The target is a bacterial cupin type-2 domain-containing protein: MERRIEAVGRYELLQDYSGAQMSIRILRLRGGEESVQRHVHNRSAQVYVALVGRLLVERDGEETIIEPYETAEVPPGTVHGARPLDEEAIVANISVPPLAPDDQIPASRLESANWG

The starting nanobody, numbered sequentially along its chain, is: QVQLQESGGGLVQAGGSLRLSCTASGRTSSIGSMGWFRQAPGKDREFVAAISWSGGNTDNAGSVKGRFTISRDNAKNTVYLQMNSLKPEDTAVYYCAAAIFGWVADYPGEAYWGQGTQVTVSS

Predicted starting complex, target first:
């Protein structure tokens, strides 16, 4: 089991492709309950492509909303998170180079706001 | 970014009722879920109830199911915990929490927290 799904969010994986040049993950997020939690990738750049529903994307504290077929680019080192604004969102997450299991660093490790 | 203020705690006899309130201020439009936790003396903080921003989806810990009801007034940026049929074991400091991302019960370390309000249930 990859070590970061619990730490970086709750969602359903519809696709988990990893090739030599890039990886593609397609995520389904239920409204109000599921999200991509704040985290960072130090090696991979990512592009989020909304496919169904609207997605709130935060990048280094700046919020944007992407609608179906719109994109949000996440450069390496950018703290980011995302959540649906509707009853669900389906989003493609494209990573270059392919997303490594150890390249998903939760923001809680960066900011030490742990409570217990 | 988000500040939370609890109110409504106090002393009540077993079988009684209390209503806790938590008002959010700051970047409240970004809040995705809110909830209540409690911590009794000598115990770990535990989940009580949570509510989503989008449709009033709610969840309750098993120990309070059927007795406690969480609700939300978005116009006032306030979440409520109605506590009925109170028992001495409900005695605790009750904390309000808010999360921008995810369900507040899943990621308490990333939540914003209030200062807590004491609830004491006497036998």
């Amino acid at each position: 089991m990859e070590r970061r799904i619990e730490a970086v969010g709750r969602y359903e994986l519809l696709q988990d492709y990893s090739g030599a040049q890039m990886s593609i993950r397609i995520l389904r997020l239920r409204g109000g309950e599921e999200s991509v939690q704040r985290h960072v990738h130090n090696r991979s750049a990512q592009v989020y492509v909304a496919l169904v529903g609207r997605l709130l994307v935060e990048r280094d504290g700046e919020e944007t909303i992407i609608e179906p077929y719109e994109t949000a680019e996440v450069p390496p080192g950018t703290v980011h998170g995302a959540r649906p604004l509707d009853e669900e969102a389906i989003v493609a997450n494209i990573s270059v180079p392919p997303l490594a299991p150890d390249d998903q660093i939760p923001a809680s490790r960066l900011e030490s706001a742990n409570w217990g | 970014q988000v500040q939370l203020q609890e109110s409504g705690g106090g002393l009540v006899q077993a079988g009684g009722s209390l209503r806790l309130s938590c008002t959010a201020s700051g970047r409240t439009s970004s809040i995705g879920s809110m909830g209540w936790f409690r911590q009794a003396p000598g115990k770990d903080r535990e989940f009580v109830a949570a509510i989503s921003w989008s449709g009033g989806n709610t969840d309750n810990a098993g120990s309070v199911k059927g007795r406690f009801t969480i609700s939300r007034d978005n116009a006032k940026n306030t979440v409520y915990l109605q506590m009925n049929s109170l028992k001495p074991e409900d005695t605790a400091v009750y904390y309000c929490a808010a999360a921008i991302f995810g369900w507040v019960a899943d990621y308490p370390g990333e939540a914003y927290w209030g200062q807590g309000t004491q609830v004491t249930v006497s036998s």

Every structure here, and every gain, loss or tie in binding, is a computational estimate rather than a measurement.

What does S30W/S33H do in CDR1 of the starting nanobody, which has no reliable placement on the target and so no contacts to assign to either serine?

Prediction: The pair is predicted to weaken binding. With two aromatic rings in place of small hydroxyl side chains, the nanobody still finds no settled position, so contacts cannot explain the loss.

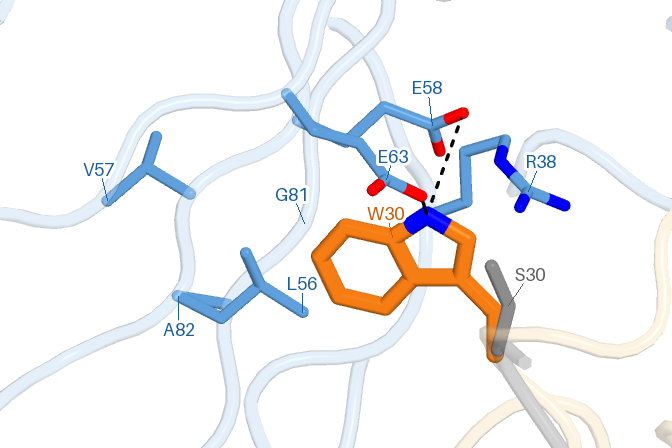
S30W near target Arg38, Leu56 and Glu63, with the old binder laid onto the new pose, the old side chain gray, the new one orange and target residues blue. Here and below, any dashes link polar atoms that lie close in one sampled model; the description keeps to bonds found in a majority of the models.

How does I100S/Y107K fare, changing two CDR3 residues that have no known partners in the starting design?

Prediction: This design is expected to be a weaker binder, and its placement remains uncertain. Both changes give up hydrophobic surface, which could matter, but neither is tested alone.

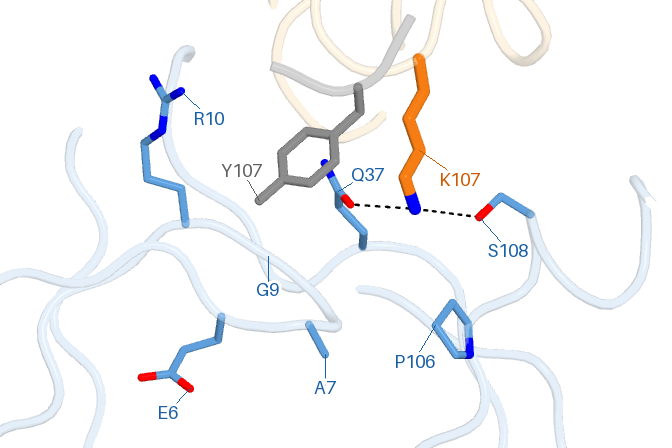
Y107K near target Glu6, Arg10 and Gln37.

What about S33I/G109Y, which enlarges a CDR1 serine and a CDR3 glycine, both without established contacts?

Prediction: The changes are expected to hurt. No dependable binding geometry emerges to show why, and the starting sequence remains the working design.

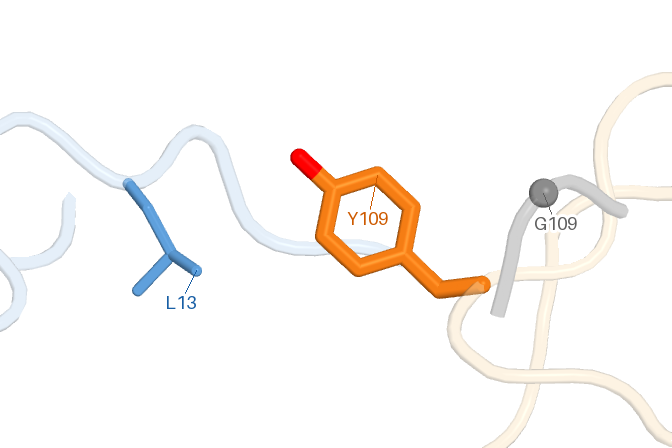
G109Y near target Leu13, with the old binder laid onto the new pose.

What happens with G32S alone, at a CDR1 glycine whose partners are also undefined?

Prediction: Serine is predicted to destabilize the complex. It adds a hydroxyl group and limits backbone freedom, but the nanobody's position is too uncertain to tie either to the result.

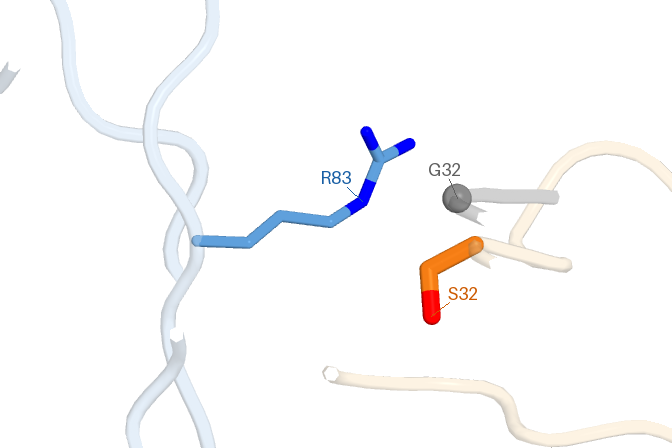
G32S near target Arg83.

Neither Pro108 nor Glu110 in CDR3 has an assignable contact in the starting design. What comes of P108M/E110D?

Prediction: A weaker binder is expected, again without a trustworthy placement. Removing proline may loosen the loop, and aspartate holds its charge on a shorter arm, but their effects cannot be separated.

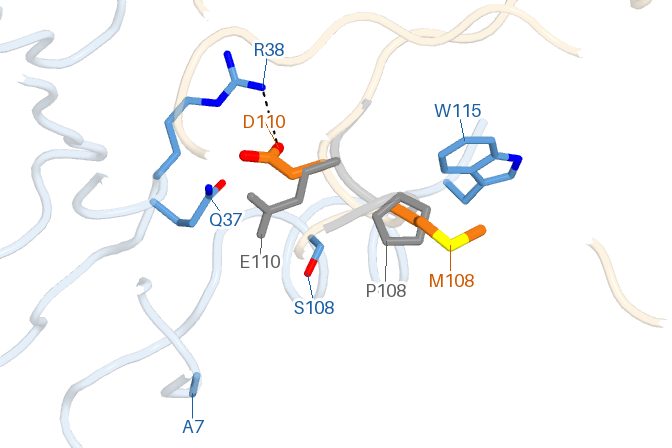
P108M/E110D near target Gln37, Arg38 and Trp115.

What is the effect of S54I, which puts a branched hydrocarbon in CDR2 where the serine has no defined partner?

Prediction: This change is predicted to strengthen binding, and it gives the new working design. The nanobody now takes a definite position, with Ile54 resting against target Gly31 and Leu85. A nonpolar side chain probably suits this loop surface, where glycine leaves room to approach and leucine offers a hydrophobic partner.

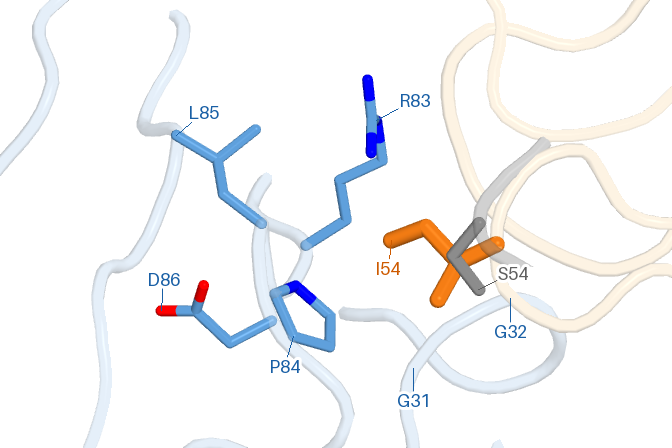
S54I near target Gly31, Leu85 and Asp86.

In the working design, CDR1 Ile31 grazes target Arg83 and CDR3 Trp103 lies against target Glu33. What does I31F/W103R do?

Prediction: The pair is predicted to stabilize the complex, and both changes carry forward. Phe31 still only grazes Arg83. Arg103 stays against Glu33, whose negative charge may suit it, although it also comes close to the positive target Arg10.

Elsewhere, binder Ser29 takes over the hydrogen bond to target Glu63 from Ser30, which now bonds to target Arg83. Binder Phe101 gains contact with target Leu56, while Tyr107 loses its hydrogen bonds to the backbone of target Glu6 and Gly9. The benefit may lie in this rearrangement, and neither change can claim it alone.

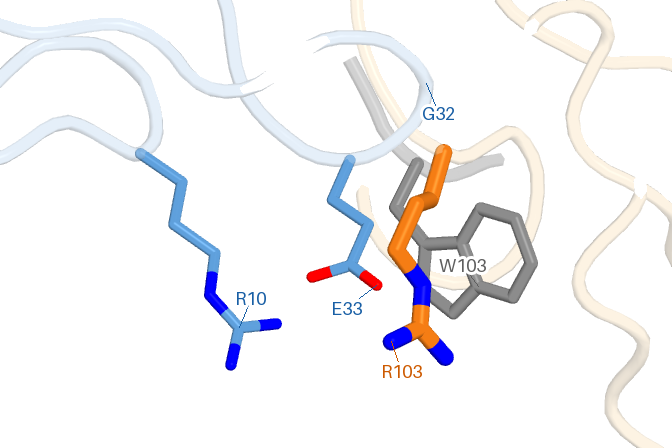
W103R near target Arg10, Gly32 and Glu33.

Binder Ile100 hydrogen-bonds through its backbone to target Arg83, while Ala111 has no lasting contact. How does I100W/A111L in CDR3 turn out?

Prediction: It is expected to be a much weaker binder, and the nanobody loses its well-defined position. The added bulk may disturb the shape of CDR3, though either change could be responsible.

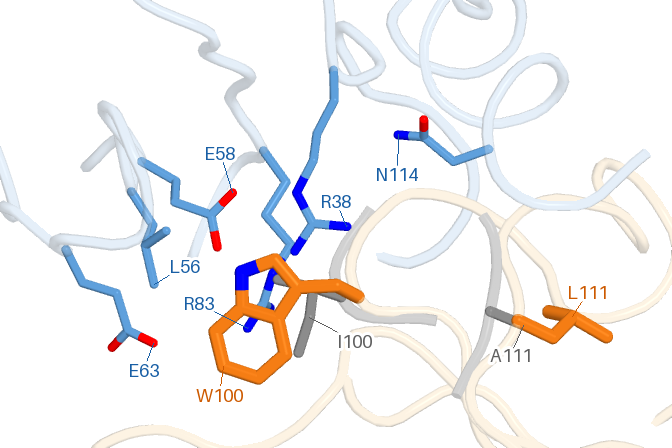
I100W/A111L near target Arg38, Leu56 and Arg83.

CDR3 Glu110 forms a hydrogen bond with target Gln37. What follows from E110H?

Prediction: Histidine is predicted to weaken binding sharply. It keeps the bond to Gln37, and binder Phe101 even gains contact with target Ser35, so the contacts do not account for the drop. One possibility is that glutamate's negative charge is useful with target Arg38 nearby.

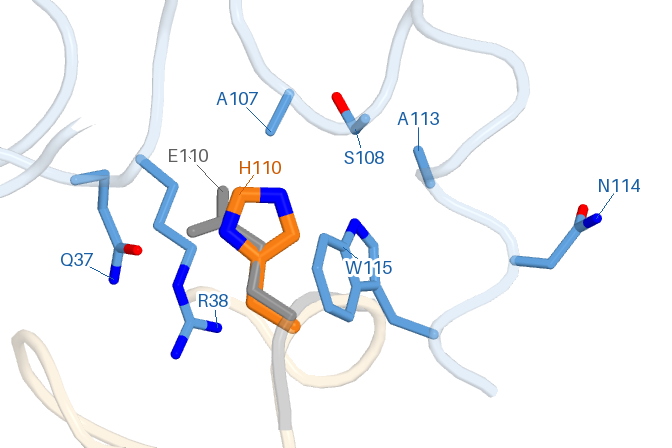
E110H near target Gln37, Arg38 and Trp115.

Binder Ile54 now sits against target Gly31, Leu85 and Asp86. What does its isomer do in I54L?

Prediction: Binding is predicted to stay about the same, and the working design keeps isoleucine. Leu54 touches Gly31 and Asp86 but not Leu85, and binder Phe101 leaves target Leu56. Hydrophobic bulk at position 54 seems to matter more than the exact branching.

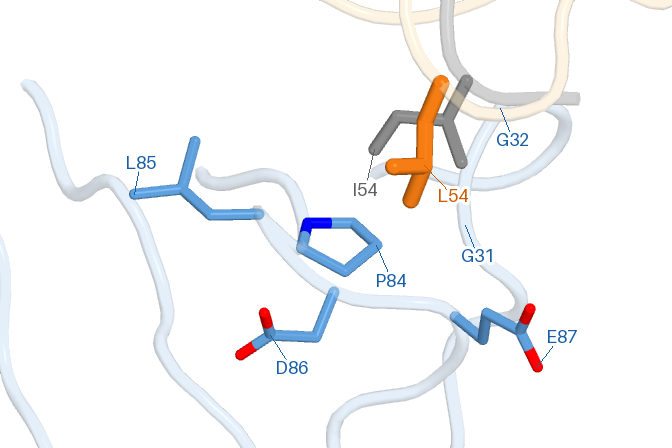
I54L near target Gly31, Leu85 and Asp86.

What about G109E, which adds an acid where the CDR3 glycine only brushes target Ala113?

Prediction: The change is expected to make little difference and is not kept. Glu109 makes only glancing contact with target Ser108. The position appears to lie at the rim of the interface, where a charge can remain in water.

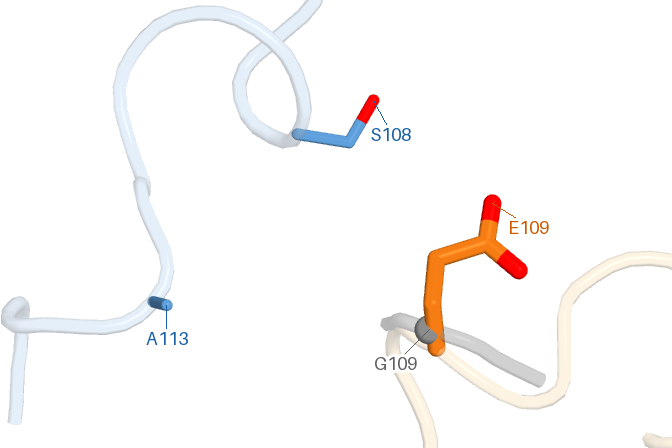
G109E near target Ser108 and Ala113.

How does I54E/I100F fare, given that binder Ile54 covers target Gly31, Leu85 and Asp86 and the Ile100 backbone bonds to target Arg83?

Prediction: The complex is predicted to be strongly destabilized. Phe100 preserves the backbone bond, while Glu54 lies against target Gly31 and Gly32, away from Leu85 and Asp86. An acid is plausibly a poor match for a hydrophobic leucine and a negative aspartate, but the phenylalanine may share the blame.

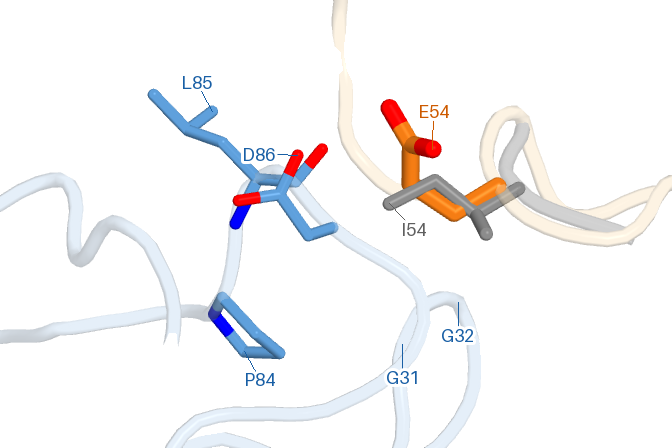
I54E near target Gly31, Gly32, Leu85 and Asp86.

Binder Ile100 has its backbone bond to target Arg83, and Arg103 lies against target Glu33, close to Arg10. What happens when I100W/R103W puts tryptophan at both?

Prediction: This design is expected to be a weaker binder. The backbone bond and the Glu33 contact survive, and the like-charge pairing with Arg10 is gone. Binder Tyr107 regains its bonds to the backbone of target Glu6 and Gly9, while Ser29 loses target Glu63.

That partly reverses the rearrangement seen with I31F/W103R, suggesting that position 103 influences it, although Trp100 could also cause the loss. Since the nanobody stays in place here, Trp100 alone probably does not explain the lost placement with I100W/A111L.

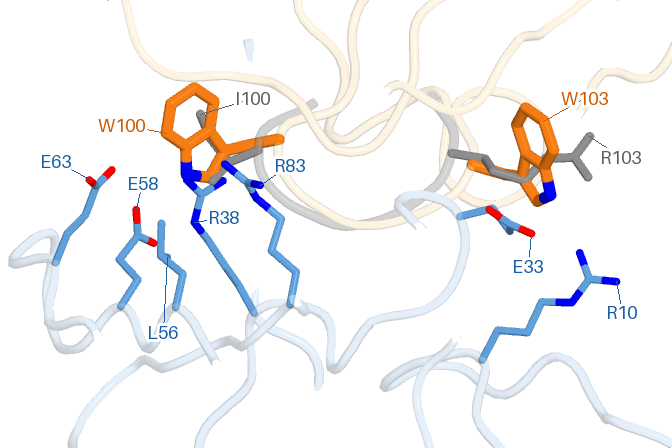
I100W/R103W near target Arg10, Glu33, Leu56 and Arg83.

What does E110S do, putting a short, neutral side chain in place of the binder glutamate that bonds to target Gln37?

Prediction: Serine is expected to hurt. It only just reaches Gln37, and the hydrogen bond disappears. Since histidine keeps that bond and fares worse still, the position probably needs glutamate's charge or shape as well as its reach.

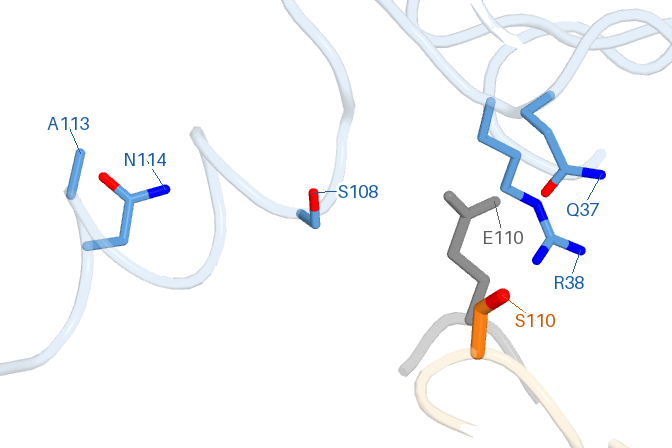
E110S near target Gln37 and Arg38.

Binder Ile54 contacts target Gly31, Leu85 and Asp86, and CDR3 Tyr112 hydrogen-bonds to the backbone of target Trp115. What is the result of I54T/Y112W?

Prediction: Binding is predicted to weaken greatly, and the nanobody shifts on the target. Thr54 merely skims target Gly32, Arg83 and Leu85. Trp112, lacking tyrosine's hydroxyl, loses the backbone bond and just brushes target Arg38, while binder Phe101 parts from target Leu56. Both changed positions give up a hold, so either may drive the decline.

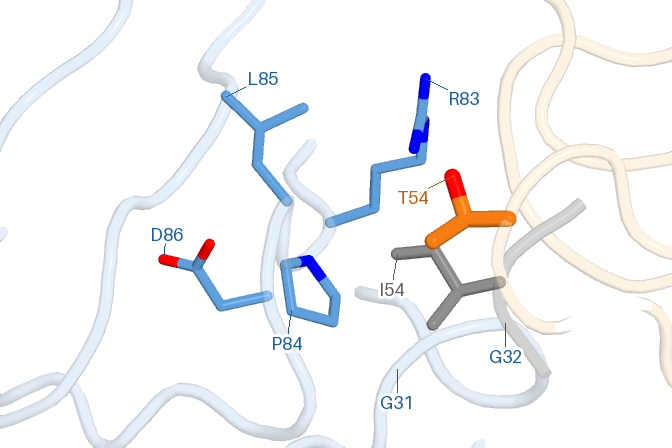
I54T near target Gly31, Arg83 and Leu85.

In CDR3, Asp106 forms a salt bridge with target Arg10 and the Ile100 backbone bonds to target Arg83. What does I100L/D106Q bring?

Prediction: The pair is predicted to destabilize the complex. Leu100 keeps the backbone bond and reaches target Leu56, which binder Phe101 no longer touches. Neutral Gln106 has no persistent partner. Losing the salt bridge is a likely cost, particularly with binder Arg103 close to Arg10, but it is not tested separately.

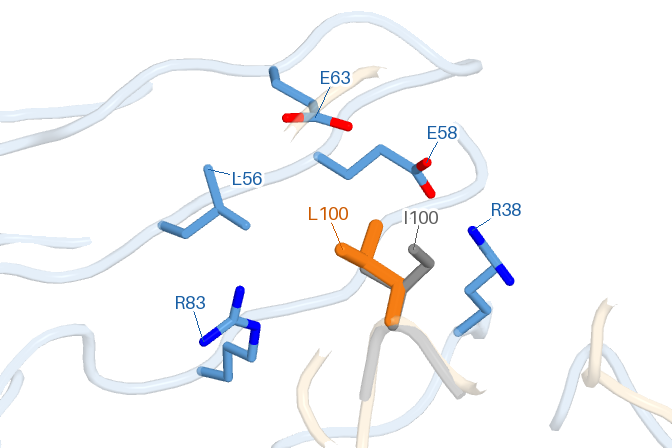
I100L near target Leu56, Glu58 and Arg83.

CDR1 Arg27 forms a salt bridge with target Glu63 while lying near target Arg83, and the backbone of CDR3 Gly102 hydrogen-bonds to target Ser35 and Gln37. How does R27E/G102S fare?

Prediction: A far weaker binder is expected, with no reliable placement left. Reversing the charge at position 27 would set an acid against Glu63, and a side chain at 102 may crowd a close backbone approach. Either could be enough.

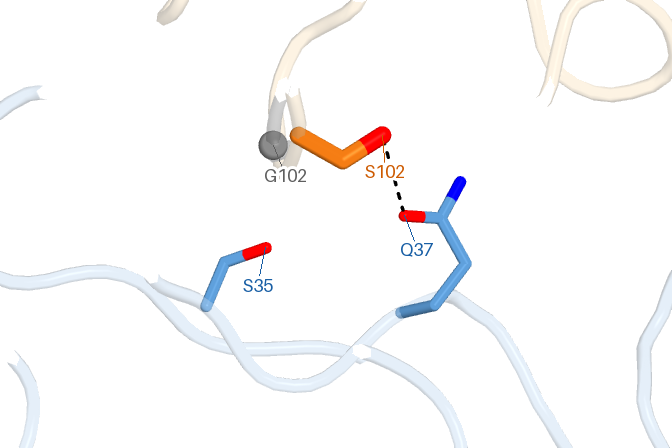
G102S near target Ser35 and Gln37.

CDR1 Gly32 makes only light contact with the target's own Gly32 and with its Arg83. What does G32Q do?

Prediction: Glutamine is predicted to strengthen binding and joins the working design. It hydrogen-bonds to the backbone of target Gly31 and Glu34 and lies along Arg83, although binder Ser30 loses a hydrogen bond to that arginine. Its length probably lets the amide reach the target loop. The shorter serine is unfavorable here, though it is tried only in the starting design.

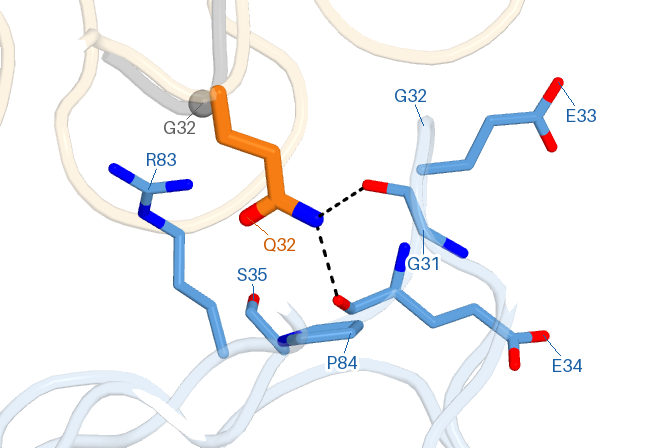
G32Q near target Gly31, Glu34 and Arg83.

Which design comes out best overall?

Prediction: The one carrying I31F/G32Q/S54I/W103R is expected to be a much stronger binder than the start, with moderate confidence in its modelled interface. Its sequence is: QVQLQESGGGLVQAGGSLRLSCTASGRTSSFQSMGWFRQAPGKDREFVAAISWIGGNTDNAGSVKGRFTISRDNAKNTVYLQMNSLKPEDTAVYYCAAAIFGRVADYPGEAYWGQGTQVTVSS

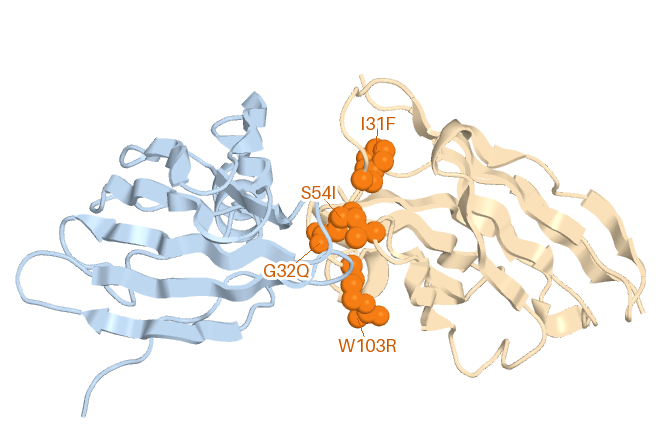
The whole final complex, with the target pale blue, the binder pale orange and the side chains that differ from the start as orange spheres.

What does this target want from a binder?

The predictions favor a sizeable aliphatic side chain at binder position 54, isoleucine or leucine, against the target loops around Gly31 and Leu85. At 32 they favor glutamine, which reaches the target backbone. These are the gains traced to single changes, while Phe31 and Arg103 are supported as a pair. The rest of CDR1 holds target Glu63 through Arg27 and Ser29, and target Arg83 through the Ser30 backbone.

In CDR3, the aromatic Phe101 spreads across target Arg38, Leu56, Glu58 and the strand from Gly81 to Arg83. The backbones of Ile100, Phe101 and Gly102 bond to target Arg83, Gln37 and Ser35, respectively, and every design that replaces Ile100 or Gly102 does worse, though always alongside another change. The predictions also favor acids at 106, paired with target Arg10, and at 110, where glutamate reaches target Gln37. Position 109 tolerates glutamate without benefit.

They disfavor histidine or serine at 110. On the less certain evidence of paired changes, they also argue against polar residues at 54, an acid at 27, loss of the charge at 106, and added bulk at 100, 102, 111 or 112.